# Side-chain replacements in a minibinder against a RelE/ParE family toxin

A surface that mixes exposed hydrocarbon with charged groups poses a double problem: a binder must cover the nonpolar atoms while compensating any polar group that it separates from water. The target here, a type II toxin-antitoxin system RelE/ParE family toxin from Pseudomonadota, presents such a surface, with leucine, isoleucine and phenylalanine side chains lying among basic and acidic ones.

Target sequence: MALQARVAARAANQVRKASEWWSVNRPSAANAIATDFGEAVSLLVEQPGIGAKYEGSRTVGVRRLFLSRVGYFIYYKAEDGFLHVLAFWHASRDHQPPL

Starting design, an 85-residue minibinder: MKKLRKKERKKLRKLFKKIAEKSGYTDSETKSYVKGLLGEETGSDPDKEKLIGFFESLLEDPPDDTSEEVLELKRKIVKLVKSMQ

The predicted pose of the binder on its target:
Amino acid sequence: MALQARVAARAANQVRKASEWWSVNRPSAANAIATDFGEAVSLLVEQPGIGAKYEGSRTVGVRRLFLSRVGYFIYYKAEDGFLHVLAFWHASRDHQPPL
Amino acid sequence: MKKLRKKERKKLRKLFKKIAEKSGYTDSETKSYVKGLLGEETGSDPDKEKLIGFFESLLEDPPDDTSEEVLELKRKIVKLVKSMQ
């Protein structure tokens, strides 16, 4: 009973920017962002409840999953058969994504 | 998906909690993360193959500054999930 993934344009842009940064700054692991994001989404469409409940958003039902190799959170919401990927955000940033 | 045995569930809970404490999660988030990974919010046990794939992906080419403790926790999770029938 897999959800269908929908990646918001903002989140897709954030993944692309993170991938570009990694290809320049971590060239030996240039594909880590795409690999870990893809594996995480594959898991989340089957088990959307595995990420932590995120309380920092006015949007109800947001969760976030930490990708420990790359240091990013995936912010997402499962609703009506879809997995909505809302943001892709580095954990060390001093503010949370605008959701 | 087969129901987790009580002993296996207890071991996984400890490991998931430890890995969450090494992540950027708050204490409240750690609780929901562990419950979510164990399927306790839905009443369905986790998909073994997907969990294995996820944690194995996070073991590949770790950053040089990754602690051995974190790597060992991920390895223990994978080993335990693989051993479950």
């Amino acid at each position: 009973m897999a959800l269908q993934a929908r990646v918001a344009a903002r989140a897709a842009n954030q993944v692309r920017k993170a991938s570009e940064w990694w290809s320049v700054n971590r060239p030996s692991a240039a594909n880590a962002i795409a690999t870990d994001f893809g594996e995480a989404v594959s898991l989340l469409v089957e088990q959307p409840g595995i990420g932590a409940k995120y309380e920092g958003s006015r949007t109800v039902g947001v969760r976030r999953l930490f990708l420990s190799r790359v240091g990013y959170f995936i912010y997402y919401k499962a609703e009506d058969g879809f997995l909505h990927v809302l943001a892709f955000w580095h954990a060390s940033r001093d503010h949370q994504p605008p959701l | 998906m087969k129901k987790l045995r009580k002993k296996e569930r207890k071991k996984l809970r400890k490991l998931f909690k430890k890995i969450a404490e090494k992540s950027g999660y708050t204490d409240s988030e750690t609780k929901s993360y562990v419950k979510g990974l164990l399927g306790e919010e839905t009443g369905s046990d986790p998909d073994k193959e997907k969990l294995i794939g996820f944690f194995e992906s996070l073991l590949e080419d770790p950053p040089d500054d990754t602690s051995e403790e974190v790597l060992e926790l991920k390895r223990k999770i994978v080993k335990l999930v693989k051993s479950m029938q």

All structures and effects on binding are computed rather than measured, and reflect how a structure prediction model judges each interface. Each variant makes one replacement in the working design, the best design up to that point, and is compared with it.

## Asp45 to Pro

Binder Asp45, in the loop between helices 2 and 3, only grazes target Gln47. Proline here leaves the predicted hold on the target tighter, and the variant becomes the working design. Pro45 makes the same marginal contact, but its neighbour Pro46 now rests against Gln47. Because proline restricts backbone rotation, it may settle the loop in a shape that suits the target.

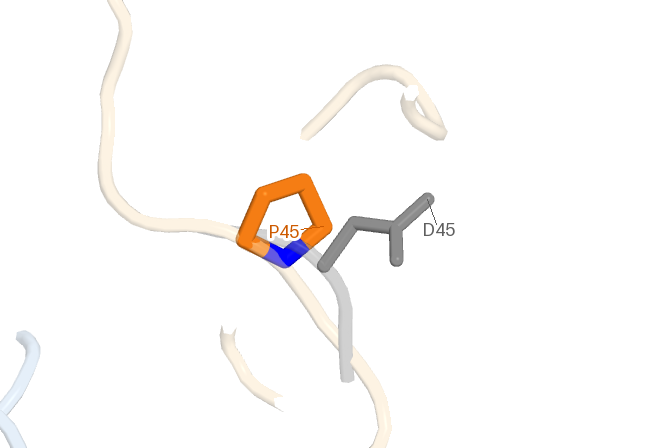
Asp45 to Pro, with the old side chain gray and the new one orange; target residues, blue in the close-ups, are too distant to appear here. Throughout, dashed lines are the polar contacts of just the one model drawn; only those that persist from model to model count as bonds in the text.

## Asp61 to Ile

Binder Asp61, a loop residue, lies against target Ala29. Owing to the isoleucine, the modelled complex weakens greatly, and Asp61 stays. Ile61 only brushes target Ala29 and Arg69. A bulky, branched side chain may fit this loop poorly, although the contacts do not explain so large a loss.

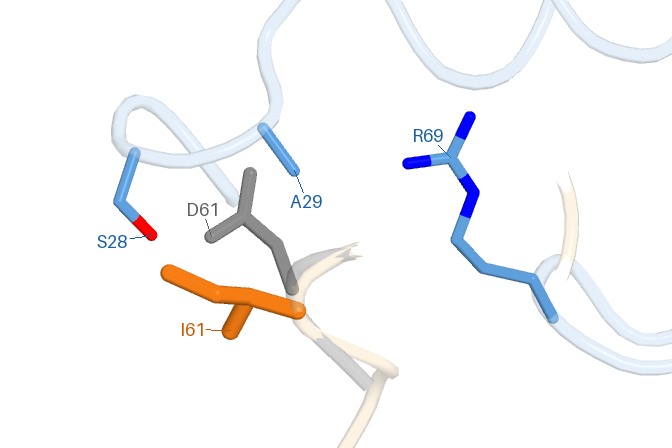
Asp61 to Ile, with target Ser28, Ala29 and Arg69.

## Ser57 to Asp

Binder Ser57, in the loop after helix 3, hydrogen-bonds to target Asp36 and, through its backbone, to Arg69. With aspartate introduced, predicted affinity falls sharply, and serine is kept. The variant cannot be placed reliably on the target. A likely cause is that a hydroxyl able to donate a hydrogen bond to Asp36 gives way to a carboxylate that repels it.

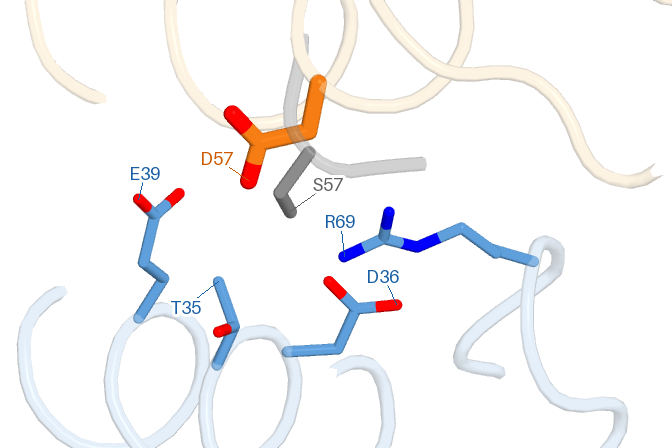
Ser57 to Asp, with target Thr35, Asp36, Glu39 and Arg69.

## Glu41 to Ser

Binder Glu41 reaches from a loop to form a salt bridge with target Arg63. Serine leaves the computed hold far looser and is not adopted. Ser41 finds no consistent partner, and binder Gly24 loses its backbone hydrogen bond to target Arg64. Serine presumably lacks both the charge and the reach to engage Arg63.

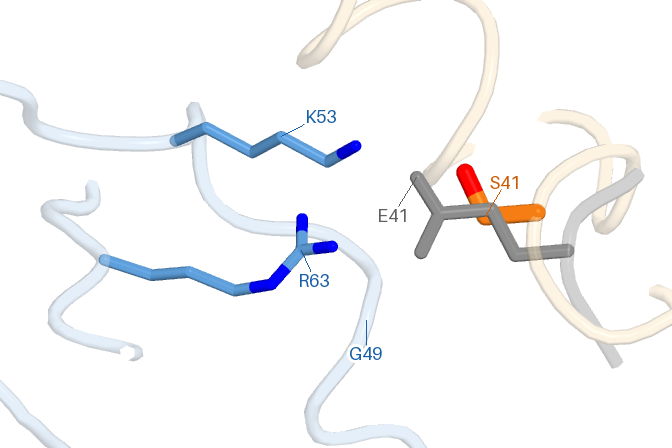
Glu41 to Ser, with target Gly49, Lys53 and Arg63.

## Glu29 to Lys

Binder Glu29, on helix 2, sits against target Ala52 and forms a salt bridge with Arg64. Owing to the lysine, the complex is predicted to weaken severely, so glutamate remains. No dependable binding arrangement emerges. Reversing the charge probably turns attraction to Arg64 into repulsion.

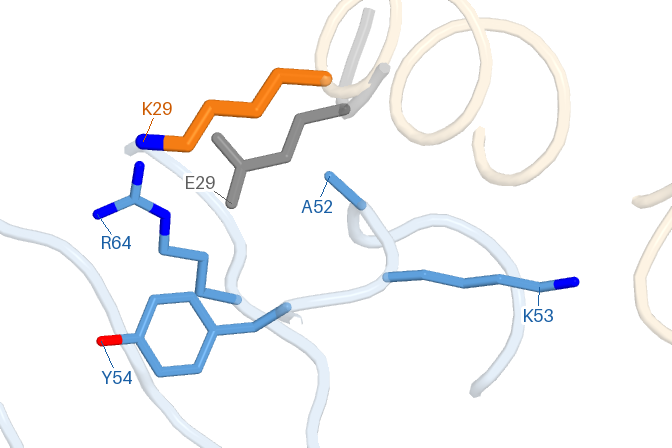
Glu29 to Lys, laid onto the earlier design's pose, with target Ala52, Lys53, Tyr54 and Arg64.

## Tyr25 to Met

Binder Tyr25, in the loop after helix 1, nestles among target Ala52, Arg64, Phe66 and Phe73, and hydrogen-bonds to the backbone of Arg64 and Phe66. With methionine introduced, expected affinity drops steeply, and tyrosine is retained. The binder's position becomes uncertain. Methionine is hydrophobic, but lacks the flat ring and hydroxyl that seem to let tyrosine satisfy nonpolar and polar partners together.

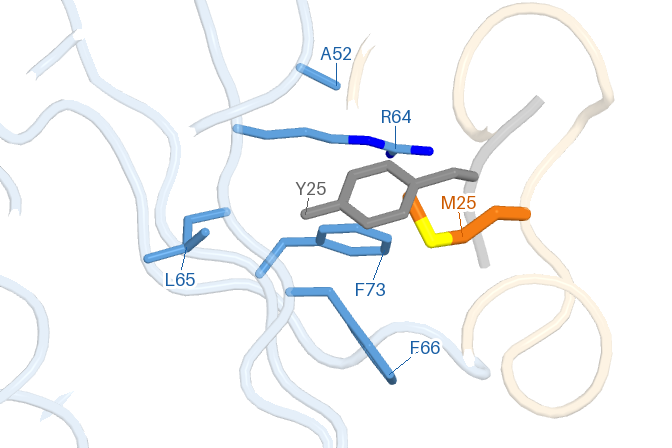
Tyr25 to Met, with target Ala52, Arg64, Leu65, Phe66 and Phe73.

## Lys50 to Tyr

Binder Lys50, on helix 3, hydrogen-bonds to target Ser42 and lies along Leu43 and Glu46. Tyrosine leaves the modelled hold much looser, and the working design is unchanged. There is no trustworthy complex to inspect, but a rigid ring may be unable to follow the path of the slender, flexible lysine.

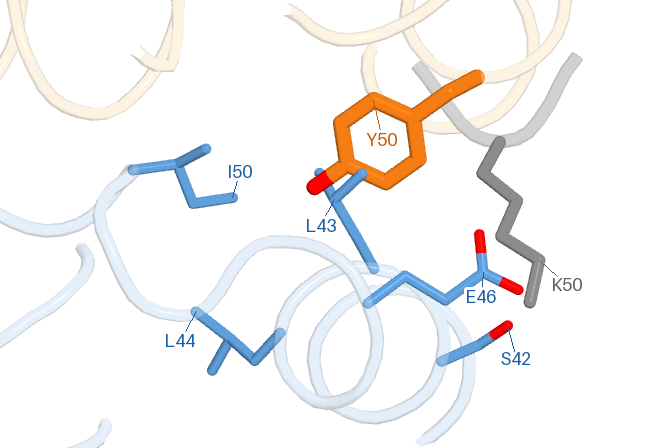
Lys50 to Tyr, laid onto the earlier design's pose, with target residues including Ser42, Leu43 and Glu46.

## Gly36 to Gln

Binder Gly36, on helix 2, lightly touches target Gly49 and Ile50. Owing to the glutamine, the computed complex weakens greatly, and glycine stays. The variant has no well-defined placement. The helix may pass too close to the target loop to leave room for a long side chain.

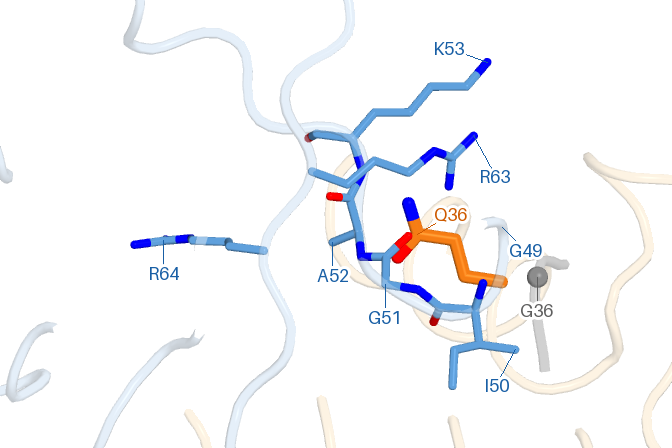
Gly36 to Gln, laid onto the earlier design's pose, with target Gly49 through Lys53, Arg63 and Arg64.

## Glu41 to Thr

Threonine replaces the binder loop glutamate that pairs with target Arg63. With it introduced, predicted affinity falls, and Glu41 is kept. Thr41 just reaches target Gly49 and Arg63, and the backbone hydrogen bond from binder Gly24 to target Arg64 again disappears. The loss is milder than with serine, but both results suggest that a short, neutral side chain cannot stand in for the salt bridge.

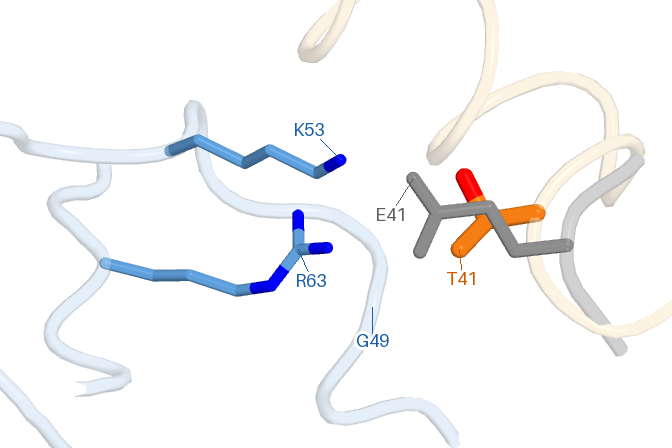
Glu41 to Thr, with target Gly49, Lys53 and Arg63.

## Ser32 to Glu

Binder Ser32, on helix 2, touches target Lys53 and hydrogen-bonds to its backbone. Glutamate leaves the predicted hold far looser and is set aside. Glu32 still contacts Lys53 and gains a salt bridge to it, but the backbone bond is gone, as are the hydrogen bonds from binder Gly24 and Tyr25 to target Arg64. The new ion pair apparently cannot repay the disruption of this close fit.

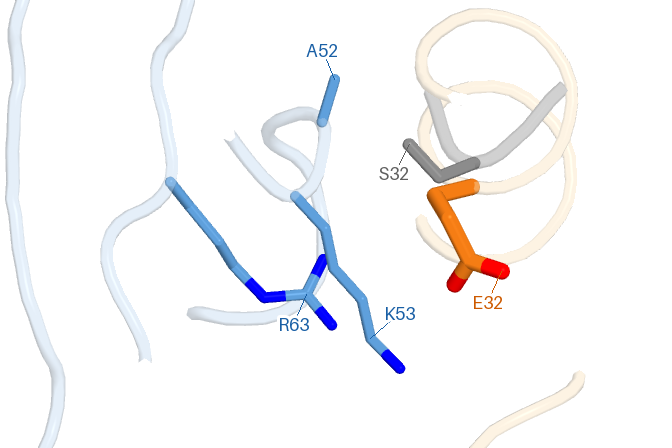
Ser32 to Glu, with target Ala52, Lys53 and Arg63.

## Glu29 to Asn

Asparagine puts a shorter, neutral amide where binder Glu29 meets target Ala52 and Arg64. Owing to this replacement, the modelled complex weakens severely, and Glu29 remains. The binding geometry is unresolved. Since asparagine brings no repelling charge, losing the glutamate's contacts appears sufficient to cause the damage.

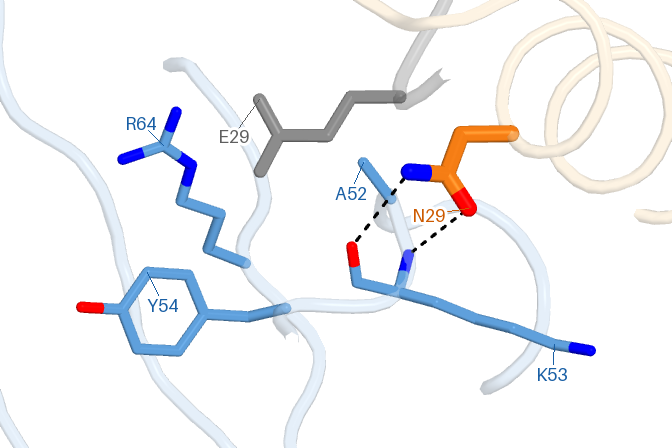
Glu29 to Asn, with target Ala52, Lys53, Tyr54 and Arg64.

## Asp47 to Pro

Binder Asp47, in the loop before helix 3, sits near target Glu46, which is also negatively charged. With proline introduced, computed affinity rises, and Pro47 joins Pro45 in the working design. The new ring lies against target Gln47, although binder Lys50 loses its contact with Glu46. Relief of charge repulsion, added packing and a stiffer loop may all contribute.

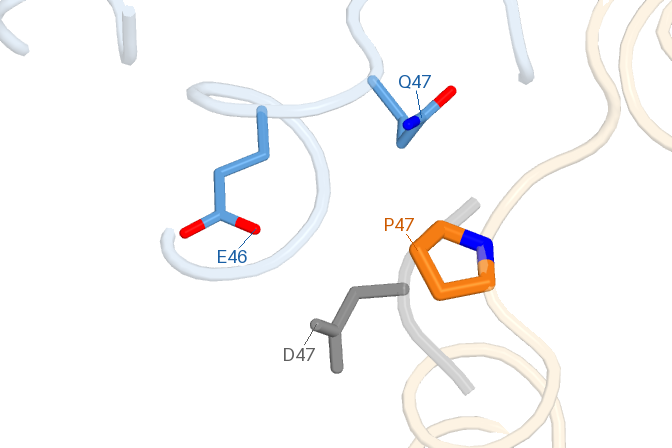
Asp47 to Pro, with target Glu46 and Gln47.

## Glu29 to Asp

Aspartate keeps the charge with which binder Glu29 engages target Arg64, but shortens the chain beside Ala52 by one methylene group. It leaves the expected hold far looser and is not carried forward. The binder again lacks a reliable placement. Taken with lysine and asparagine, this suggests that the position needs glutamate's length as well as its charge, and aspartate's lower helix propensity may add to the cost.

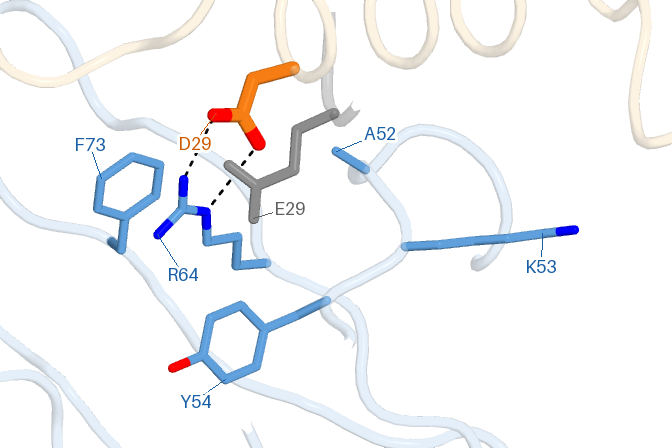
Glu29 to Asp, with target Ala52, Lys53, Tyr54, Arg64 and Phe73.

## Gly36 to Val

Valine adds a compact hydrophobic group where binder Gly36 skims target Gly49 and Ile50. Owing to it, the predicted complex weakens greatly, and glycine is retained. No convincing bound structure results. Polar glutamine and nonpolar valine fare alike, which points to lack of space as the likely problem.

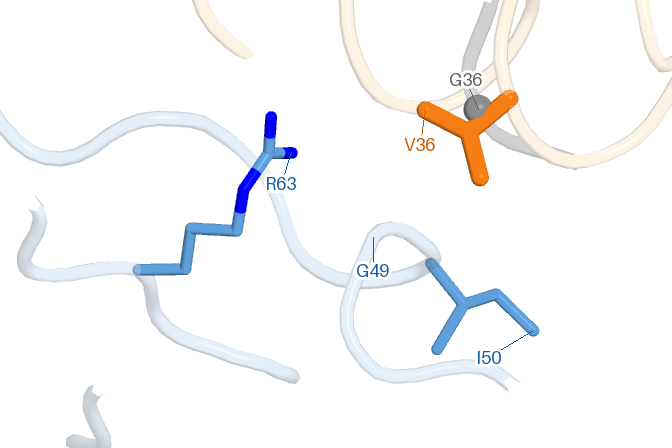
Gly36 to Val, with target Gly49, Ile50 and Arg63.

## Leu58 to Gly

Binder Leu58, in the loop after helix 3, rests on target Asp36 and Leu67. With glycine introduced, modelled affinity rises, and Gly58 enters the working design. Gly58 scarcely meets target Arg69, but binder Ser57 gains a hydrogen bond to that arginine while the backbone of binder Glu60 loses one. A smaller, more flexible residue may let the loop rearrange favorably around Arg69.

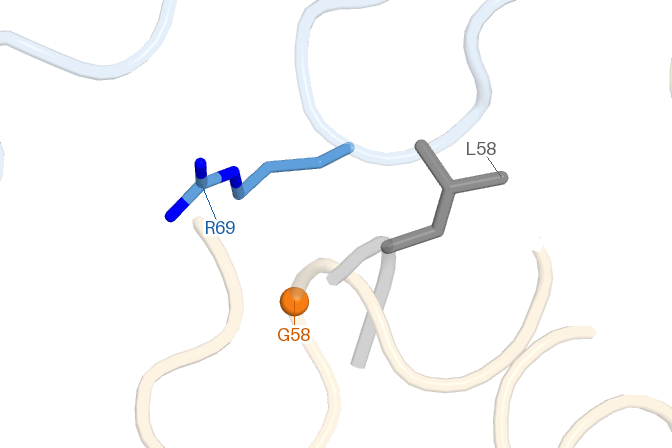
Leu58 to Gly, with the old binder laid onto the new pose beside target Arg69.

## Asp61 to Ala

In the current working design, binder Asp61 hydrogen-bonds to target Ser28. Alanine leaves the predicted hold about as it was, and Asp61 stays. Ala61 makes no persistent contact, so the bond to Ser28 seems to contribute little. The contrast with isoleucine may reflect side-chain size or the since-altered loop.

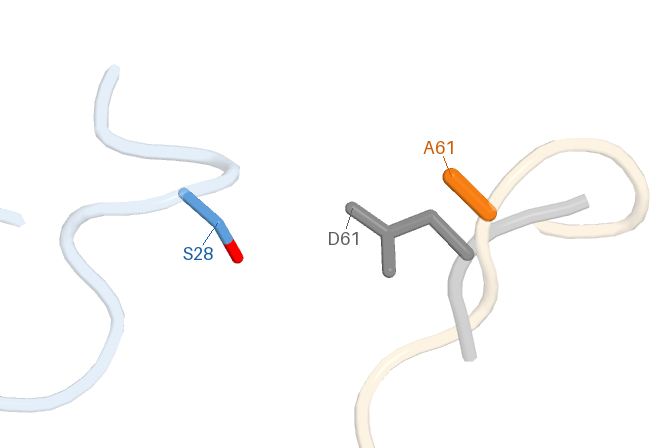
Asp61 to Ala, with target Ser28.

## Phe54 to Tyr

Binder Phe54, on helix 3, covers target Leu43, Leu65 and Leu67. With tyrosine in its place, the computed complex stays about as strong as before, and phenylalanine is kept. Tyr54 retains Leu43 and Leu65, loses Leu67 and hydrogen-bonds to the backbone of target Phe66. The new bond may roughly offset the lost packing and the cost of desolvating a hydroxyl.

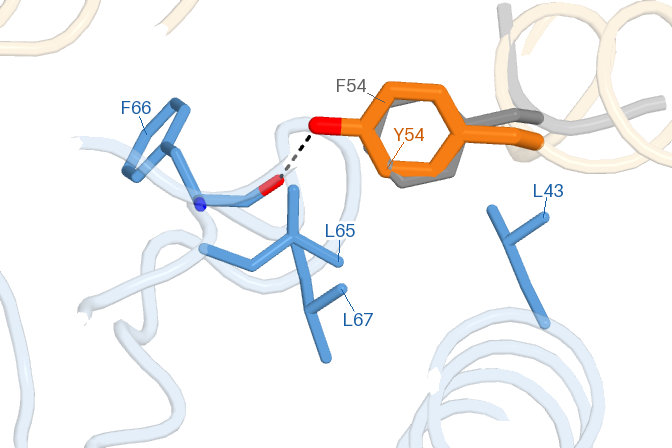
Phe54 to Tyr, with target Leu43, Leu65, Phe66 and Leu67.

## Asp61 to Pro

Proline constrains the binder loop where Asp61 bonds to target Ser28. With it introduced, predicted affinity holds about steady, and the working design is unchanged. Like alanine, Pro61 has no lasting target contact, supporting the inference that this hydrogen bond is dispensable.

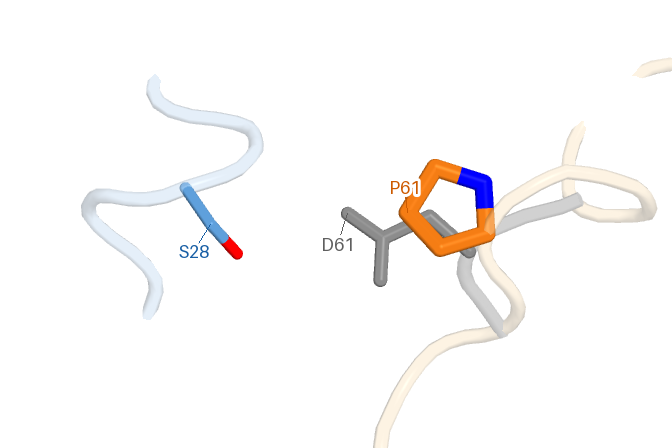
Asp61 to Pro, with target Ser28.

## The resulting design

The best design overall combines Asp45 to Pro, Asp47 to Pro and Leu58 to Gly, and is predicted to bind far better than the starting design.

Final sequence: MKKLRKKERKKLRKLFKKIAEKSGYTDSETKSYVKGLLGEETGSPPPKEKLIGFFESGLEDPPDDTSEEVLELKRKIVKLVKSMQ

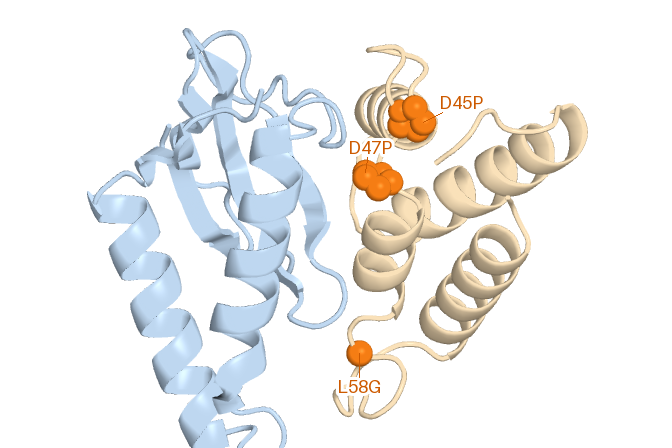
The final complex, with the target pale blue, the binder pale orange and the side chains that differ from the start as orange spheres.

## What the predictions favor

The predictions favor aromatic binder residues on the target's nonpolar patches. Tyr25 lies among target Ala52, Arg64, Phe66 and Phe73 and bonds to the Phe66 backbone, a role methionine does not fill. Binder position 54 accepts phenylalanine or tyrosine over target Leu43 and Leu65.

Around these rings, the favored polar residues appear matched in length as well as charge. Binder Glu29 and Glu41 reach target Arg64 and Arg63, respectively. Binder Ser32 offers a small hydroxyl to the target Lys53 backbone, and Ser57 does the same for target Asp36 and Arg69. Flexible binder Lys50 lies against target Leu43, and Gly36 seems to permit the close approach of helix 2. In the binder's loops, the predictions prefer proline at 45 and 47 and glycine at 58, probably in part for their effects on backbone shape, while position 61 tolerates aspartate, alanine or proline.

The predictions disfavor shortening or neutralizing either glutamate, reversing the charge at 29, adding bulk at 36, and placing tyrosine at 50 or, at least alongside Leu58, isoleucine at 61. They also disfavor acidic side chains beside target Asp36 or Glu46, and trading the backbone hydrogen bond made by binder Ser32 for a salt bridge.